# Interface swaps in a minibinder against dihydrofolate reductase

The target is dihydrofolate reductase from a Bacteroidales bacterium.

Target sequence: MNNIRNITLIAVVGNHFELGYQNRLLCHLPKDLHHFKSLTLNHTVVMGRKTWDSLPIKPLPQRRNIVLSRRQQLTLSGAEVFNSINEILAATQNEPELFIIGGASIYQLFLPLANKLHLTRVLSDFRADVYFPEIDFNAWQLVHEAKVPKEKENPYNFTFQTYEAKATID

Starting binder: MTEEERAERELFEKIQEAYRRLEAGEPGALELLEEYAEEAKRFRRRWLWRVVADVVETVKEARARQ

The two are predicted to dock like this:
């Protein structure tokens, strides 16, 4: 009976919305690995082919793994492959939430459809060649924030943030 | 590639195969995956070990709910 579904972008970004460098993540955050799992477990995750290729163990367990690729006849063991956003939306129409997990081009494609953001904001500058798409934060309401101080194993302060799209934006 | 990097890659491939067998429902696959995860601890300063541990725990949590 859920009449509203969420299309949620989830990402780890540096101070300038850096996502990665030379096909590598900016950093590894053990508490963010836990956070990502707790949010996405038992839901559908949607990613591009480059993100799929970068997963060290795939598919992500206990989640429906979807890959968007323009390559025809592509099959990936453990994932459903679709060629368009509309195909994904149709295949998931009864699901209450979709998590868009990257990369940058996939975030760009889904951002106009998104109504929720989970951003892990790492309080550092990183060398990067890939960035999260520009967000008009006037269109988004911060609804949750949790600060995580740096620890001996993790040299970064970071903050979990959740945003919801404001209802007055159309 | 160093001998340690080669050993890590080989263990990673075994883990992925055990995980594939687990998803196919093969008996003994979880136990095999656990054995490989234990071997992976020798690389504990590496991100791969943390990812492997997370996968194993995720599967075990799901089975505990059955």
């Amino acid at each position: 009976m859920n009449n509203i579904r969420n299309i949620t972008l989830i990402a780890v970004v540096g101070n300038h919305f850096e996502l990665g460098y030379q096909n590598r993540l900016l950093c590894h955050l053990p508490k963010d690995l836990h956070h990502f799992k707790s949010l996405t477990l038992n839901h559908t995750v949607v990613m591009g082919r480059k993100t799929w290729d970068s997963l060290p163990i795939k598919p992500l367990p206990q989640r429906r793994n979807i890959v968007l690729s323009r390559r025809q006849q592509l099959t990936l063991s453990g994932a459903e492959v679709f060629n368009s956003i509309n195909e994904i939306l149709a295949a998931t129409q009864n699901e209450p939430e979709l998590f868009i997990i990257g990369g940058a081009s996939i975030y760009q494609l889904f951002l106009p459809l998104a109504n929720k953001l989970h951003l892990t904001r790492v309080l550092s500058d990183f060398r990067a060649d890939v960035y999260f798409p520009e967000i008009d934060f006037n269109a988004w309401q911060l609804v949750h924030e949790a600060k995580v101080p740096k620890e001996k194993e993790n040299p970064y302060n970071f903050t979990f943030q959740t945003y919801e799209a404001k209802a007055t934006i159309d | 590639m160093t001998e340690e990097e080669r050993a890590e890659r080989e263990l990673f491939e075994k883990i992925q195969e055990a995980y594939r067998r687990l998803e196919a429902g093969e008996p003994g696959a979880l136990e095999l995956l656990e054995e490989y995860a234990e071997e992976a601890k020798r690389f504990r300063r590496r991100w791969l070990w943390r990812v492997v541990a997370d996968v194993v725990e995720t599967v075990k949590e799901a089975r505990a709910r059955q």

All structures and effects on binding described here are computed predictions, not measurements.

## Round 1: D54N

Binder D54, on helix 3, lies against target L33 and forms a salt bridge with K37. Predicted affinity falls sharply with D54N, and the starting design remains the incumbent. The variant cannot be placed reliably; asparagine may give up the charge while offering nothing in exchange.

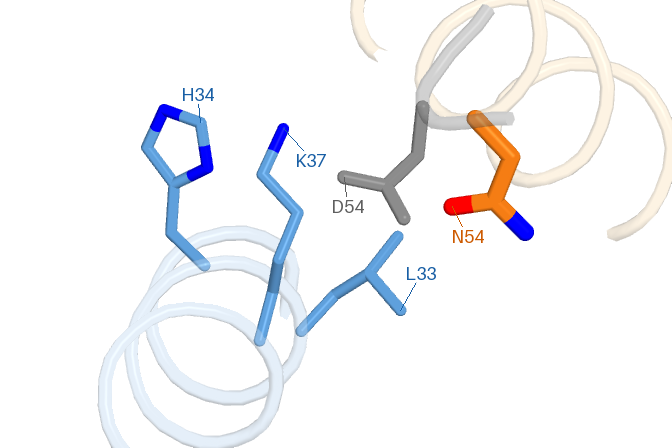
D54N on the earlier pose, with the old side chain gray, the new one orange, and target L33, H34 and K37 blue. Each close-up shows one of several predicted models, with close polar atoms joined by dashes; the text goes by what most predictions agree on, which may be fewer bonds.

## Round 2: V51M

V51M lengthens a helix 3 residue that touches target P56. The result is a steep fall in predicted affinity. No dependable pose emerges, perhaps because methionine needs more room than this site offers.

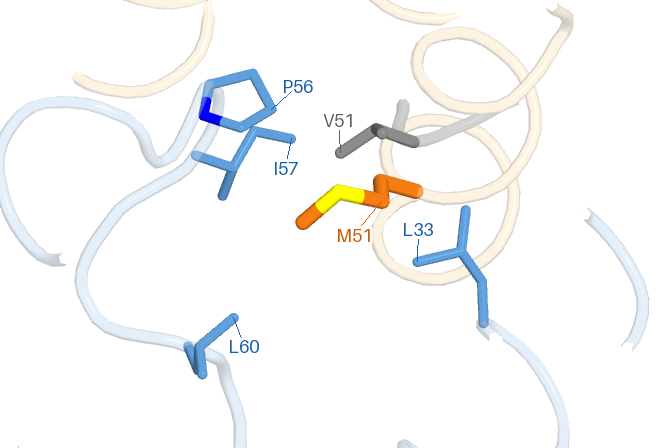
V51M beside target L33, P56, I57 and L60.

## Round 3: F12N, V51A, D54A

Binder F12, on helix 1, and V51 both touch target P56, while D54 meets target L33 and K37. With all three swapped, predicted affinity falls far below the incumbent's. The binding mode is uncertain, and the smaller side chains may bury too little surface.

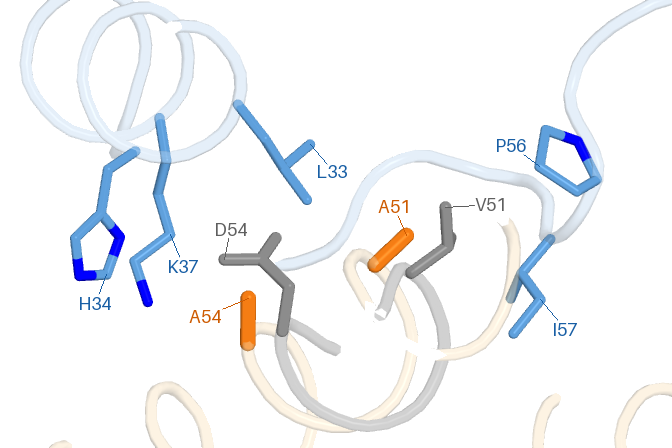
V51A and D54A on the earlier pose, near target L33, K37, P56 and I57.

## Round 4: E23N, V52P, E61R

Binder E23 rests on target P59, V52 touches target I57, and E61 pairs with target K37. Predicted affinity falls heavily. The complex is poorly defined, but proline could distort helix 3 and arginine could repel K37.

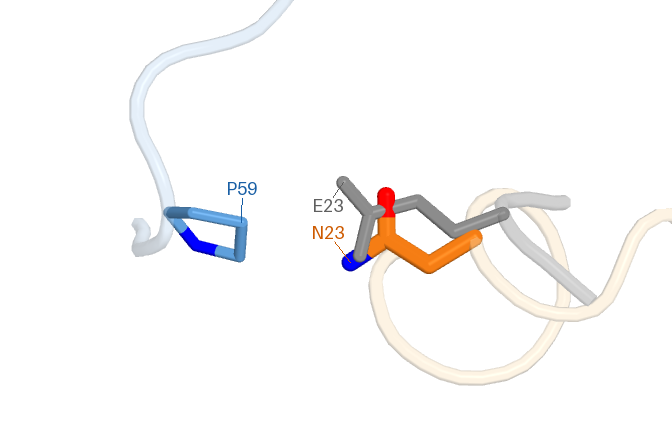
E23N on the earlier pose, beside target P59.

## Round 5: E61Q

E61Q neutralizes one of the binder's salt-bridge partners for target K37. Predicted affinity falls, though less than in earlier rounds. The lost attraction is a plausible cause, although the new contacts cannot be read with confidence.

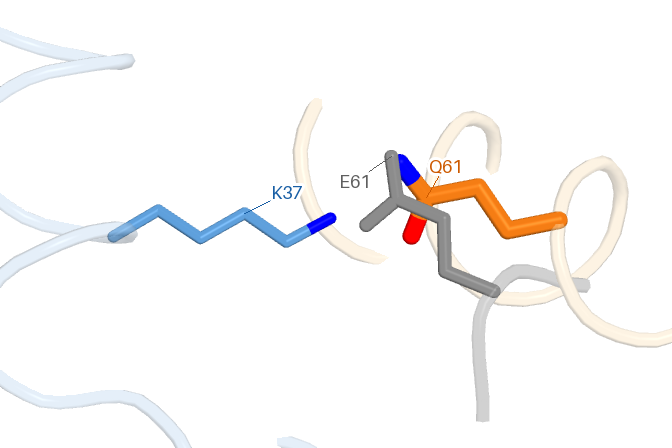
E61Q beside target K37.

## Round 6: E23R, R50D

Binder E23 touches target P59, while R50 lies against target P30 and pairs with E153. Predicted affinity rises, and both swaps enter the incumbent.

R23 still touches P59, and D50 hydrogen-bonds to target H28. Binder W47 trades target L29 and L33 for P56, and Y19 leaves target P61. The short carboxylate may suit the histidine, but neither swap is tested alone.

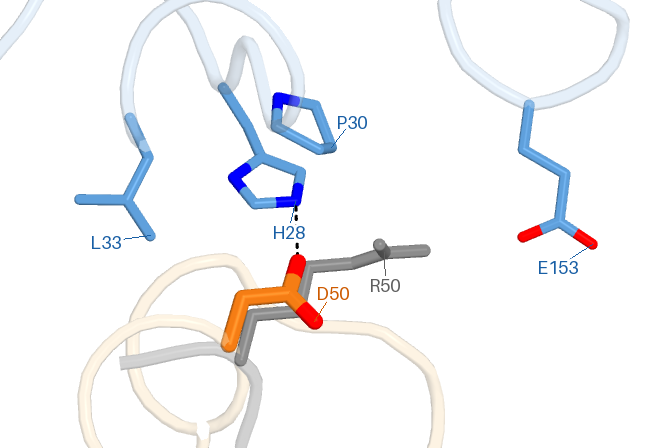
R50D among target H28, P30, L33 and E153.

## Round 7: Q16L, E57Y, T58Y

Binder Q16 hydrogen-bonds to the backbone of target P56. E57 and T58 hold target K37 by a salt bridge and a hydrogen bond, and T58 also touches target P61 and Q62. These swaps bring a large fall in predicted affinity. The model finds no settled arrangement, possibly because bulky groups replace several polar links.

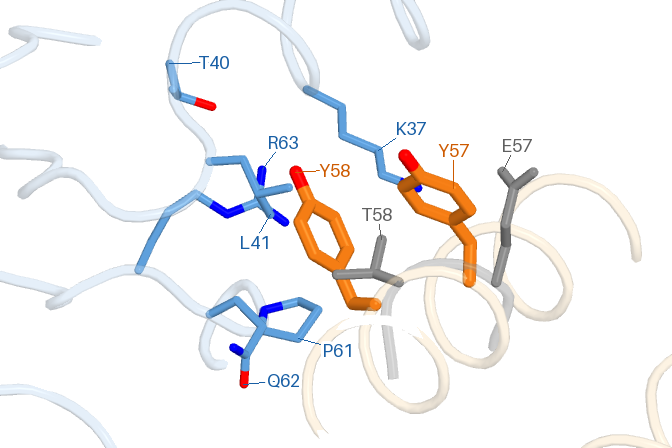
E57Y and T58Y on the earlier pose, near target K37, L41, P61 and Q62.

## Round 8: Y19L, D54E

Binder Y19 spans target I57, K58 and P59 and hydrogen-bonds to the P59 backbone; D54 meets target L33 and K37. Predicted affinity falls steeply. The pose is unreliable, but leucine cannot supply tyrosine's hydrogen bond, and glutamate may reach too far.

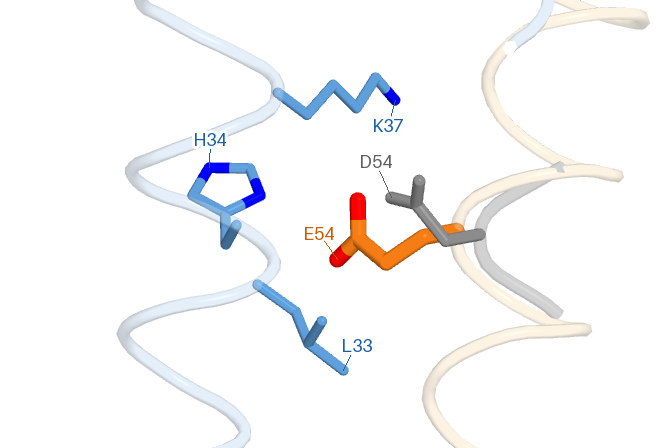
D54E beside target L33, H34 and K37.

## Round 9: W47M, E61Y

Binder W47 lies against target H28 and P56, and E61 pairs with target K37. Swapping both makes predicted affinity fall sharply.

The binder shifts: M47 touches target L25, Y61 has no lasting partner, and the binder's F12, I15 and L33 gain contacts around target L55 and I57. Binder V51 leaves P56, and E57 loses its salt bridge. Losing a ring and a charge may loosen both ends of helix 3.

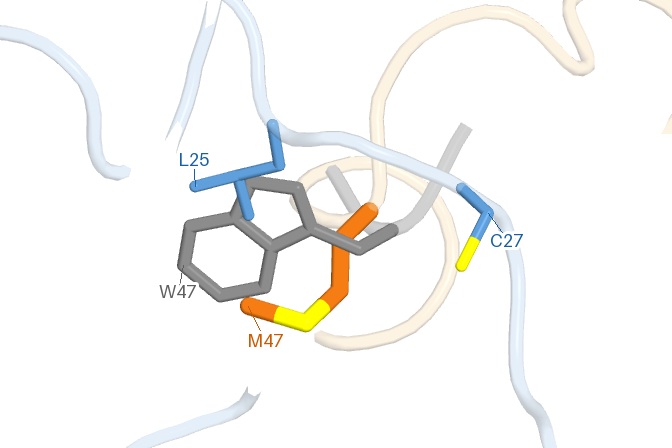
W47M near target L25 and C27, with the old binder laid onto the new pose.

## Round 10: V59E, E61A

Binder V59 only grazes target P61, whereas E61 pairs with target K37. Predicted affinity falls by a wide margin.

Neither new residue holds the target. Binder Q16 loses its backbone hydrogen bond, D54 its contact with target L33, and E57 its salt bridge, while binder R45 approaches the similarly charged target R24. A weaker hold on K37 probably contributes.

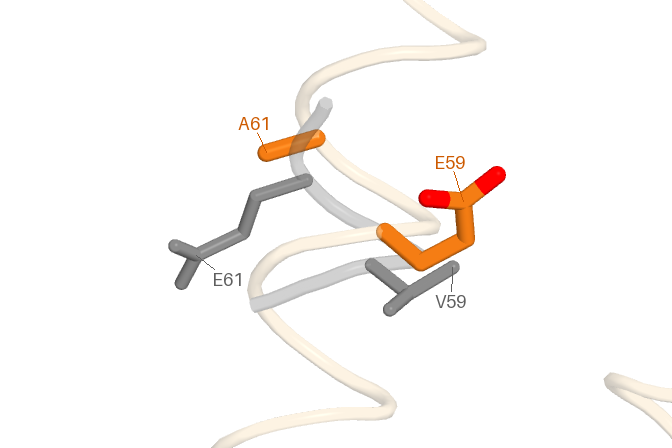
V59E and E61A, with the old binder laid onto the new pose.

## Round 11: W47Y

W47Y changes the binder ring that sits against target H28 and P56. Predicted affinity rises, making this variant the incumbent. Tyrosine keeps both contacts and adds target L25, suggesting that the smaller aromatic ring fits better among these loop residues.

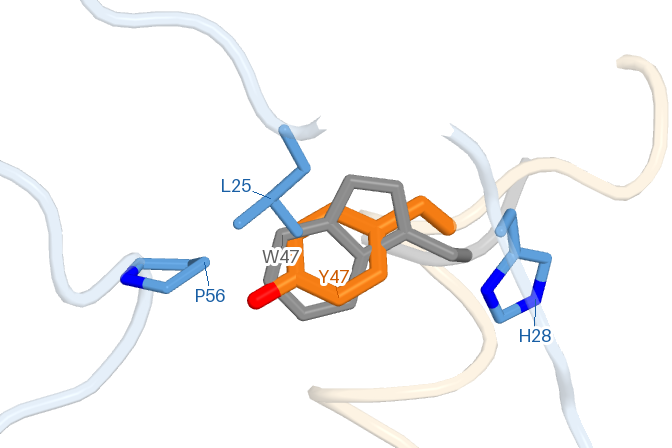
W47Y among target L25, H28 and P56.

## Round 12: R9L, F12R, D54I

Binder R9 has no regular target partner, F12 touches target P56 and I57, and D54 meets target L33 and K37. Together the swaps bring a rise in predicted affinity, and all three are kept.

L9 stays out of contact, R12 touches only P56, and binder Q16 loses its hydrogen bond to the P56 backbone. I54 lies against target L33, H34 and K37. Its nonpolar surface may repay the lost salt bridge as asparagine could not, although its contribution is not isolated.

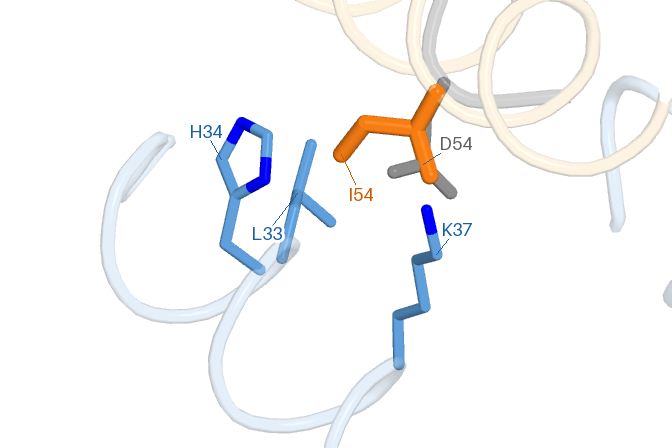
D54I beside target L33, H34 and K37.

## Round 13: R12E, R23K, V55K

Binder R12 and R23 touch target P56 and P59, respectively, and V55 sits against target I57 and P61. A large fall in predicted affinity follows. No trustworthy pose results; a long, charged lysine may fit poorly against the nonpolar surface facing position 55.

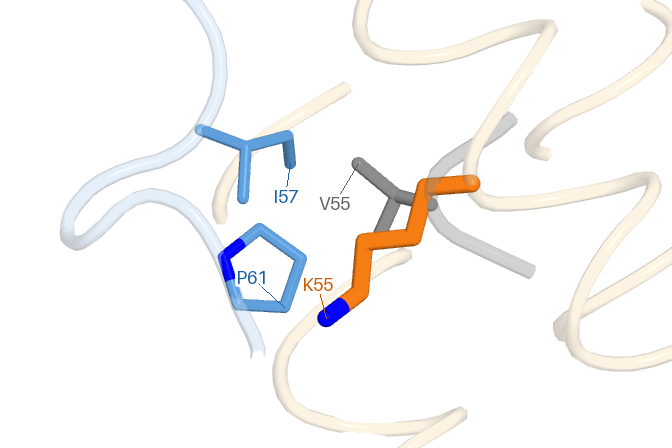
V55K beside target I57 and P61.

## Round 14: V51A, V52R, E57G

Binder V51 and V52 touch target P56 and I57, respectively, and E57 pairs with target K37. Predicted affinity falls drastically. Placement is uncertain, and reduced packing, crowding by arginine and a helix weakened by glycine are all possible causes.

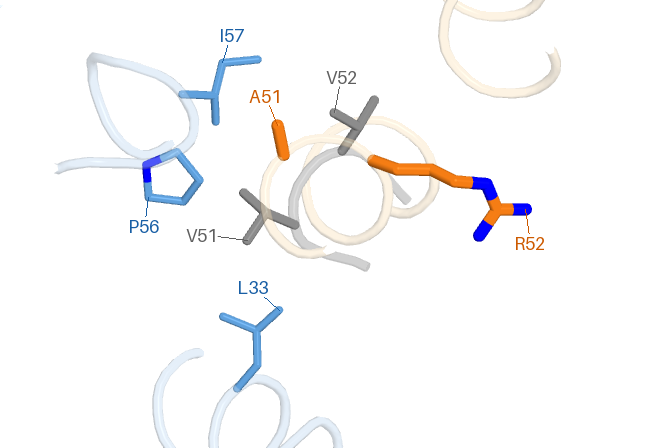
V51A and V52R near target L33, P56 and I57.

## Round 15: Q16Y, Y47I, D50S

Binder Q16 now hydrogen-bonds to the backbone of target K58. Y47 touches target L25, H28 and P56, and D50 hydrogen-bonds to H28. Against the incumbent, predicted affinity falls sharply.

Y16 finds no stable partner, I47 touches target H28 and L33, and S50 keeps the hydrogen bond. Binder R12 leaves P56, R46 loses its salt bridge with target E153, and R45 nears target R24. A looser grip on the P56 loop may explain the fall.

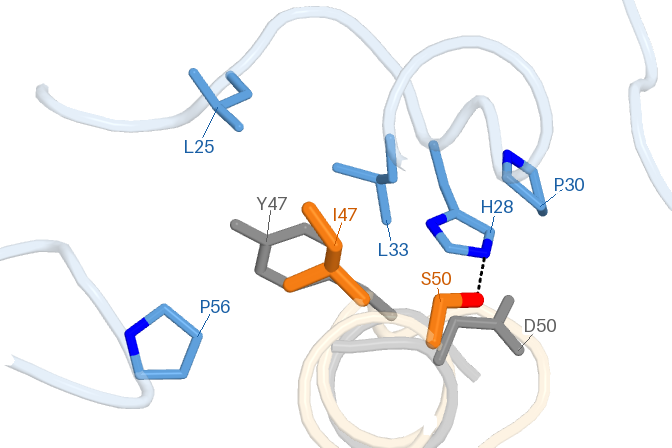
Y47I and D50S among target L25, H28, P30, L33 and P56.

## Round 16: V55T

V55T introduces a hydroxyl where binder valine touches target I57 and P61. Predicted affinity rises, and the swap is retained.

T55 touches only I57, binder V51 gains target L33, and V52 leaves I57. Threonine preserves valine's compact, branched shape, but these contacts do not clearly explain the gain.

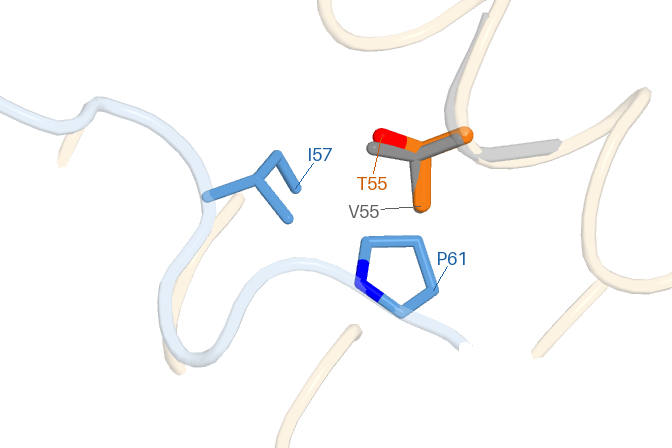
V55T beside target I57 and P61.

## What the predictions favor

The best design carries R9L, F12R, E23R, W47Y, R50D, D54I and V55T, and its predicted affinity is far above the starting binder's.

Final binder: MTEEERAELELREKIQEAYRRLRAGEPGALELLEEYAEEAKRFRRRYLWDVVAITVETVKEARARQ

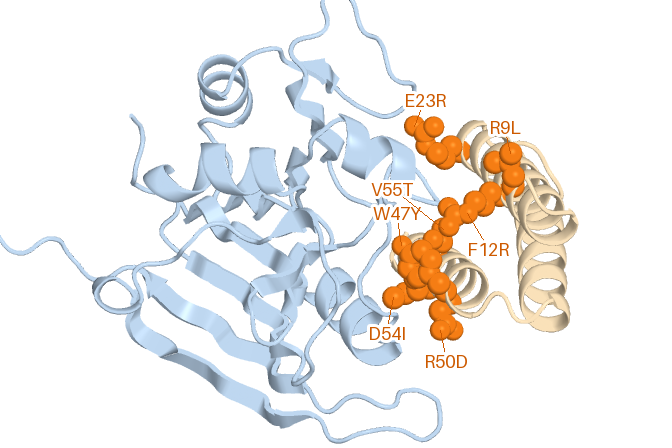
The final complex, with the target pale blue, the binder pale orange and the changed side chains as orange spheres.

The predictions favor a binder that holds the target's P56–Q62 loop with two helices. On helix 1, Q16 and Y19 hydrogen-bond to the loop's backbone, while R12, I15 and R23 lie against it. On helix 3, compact branched residues are favored at 51 and 55, and tyrosine at 47, near D50 and its hydrogen bond to target H28. Around target L33 and K37, the preferred arrangement is nonpolar I54, acidic E57 and E61, and hydrogen-bonding T58.

Single swaps argue against methionine at binder position 51, asparagine at 54 and a neutral amide at 61. Combined swaps suggest, less firmly, avoiding nonaromatic residues at 47, proline or arginine at 52, lysine at 55, and the loss of polar links at 16, 19, 57 and 58.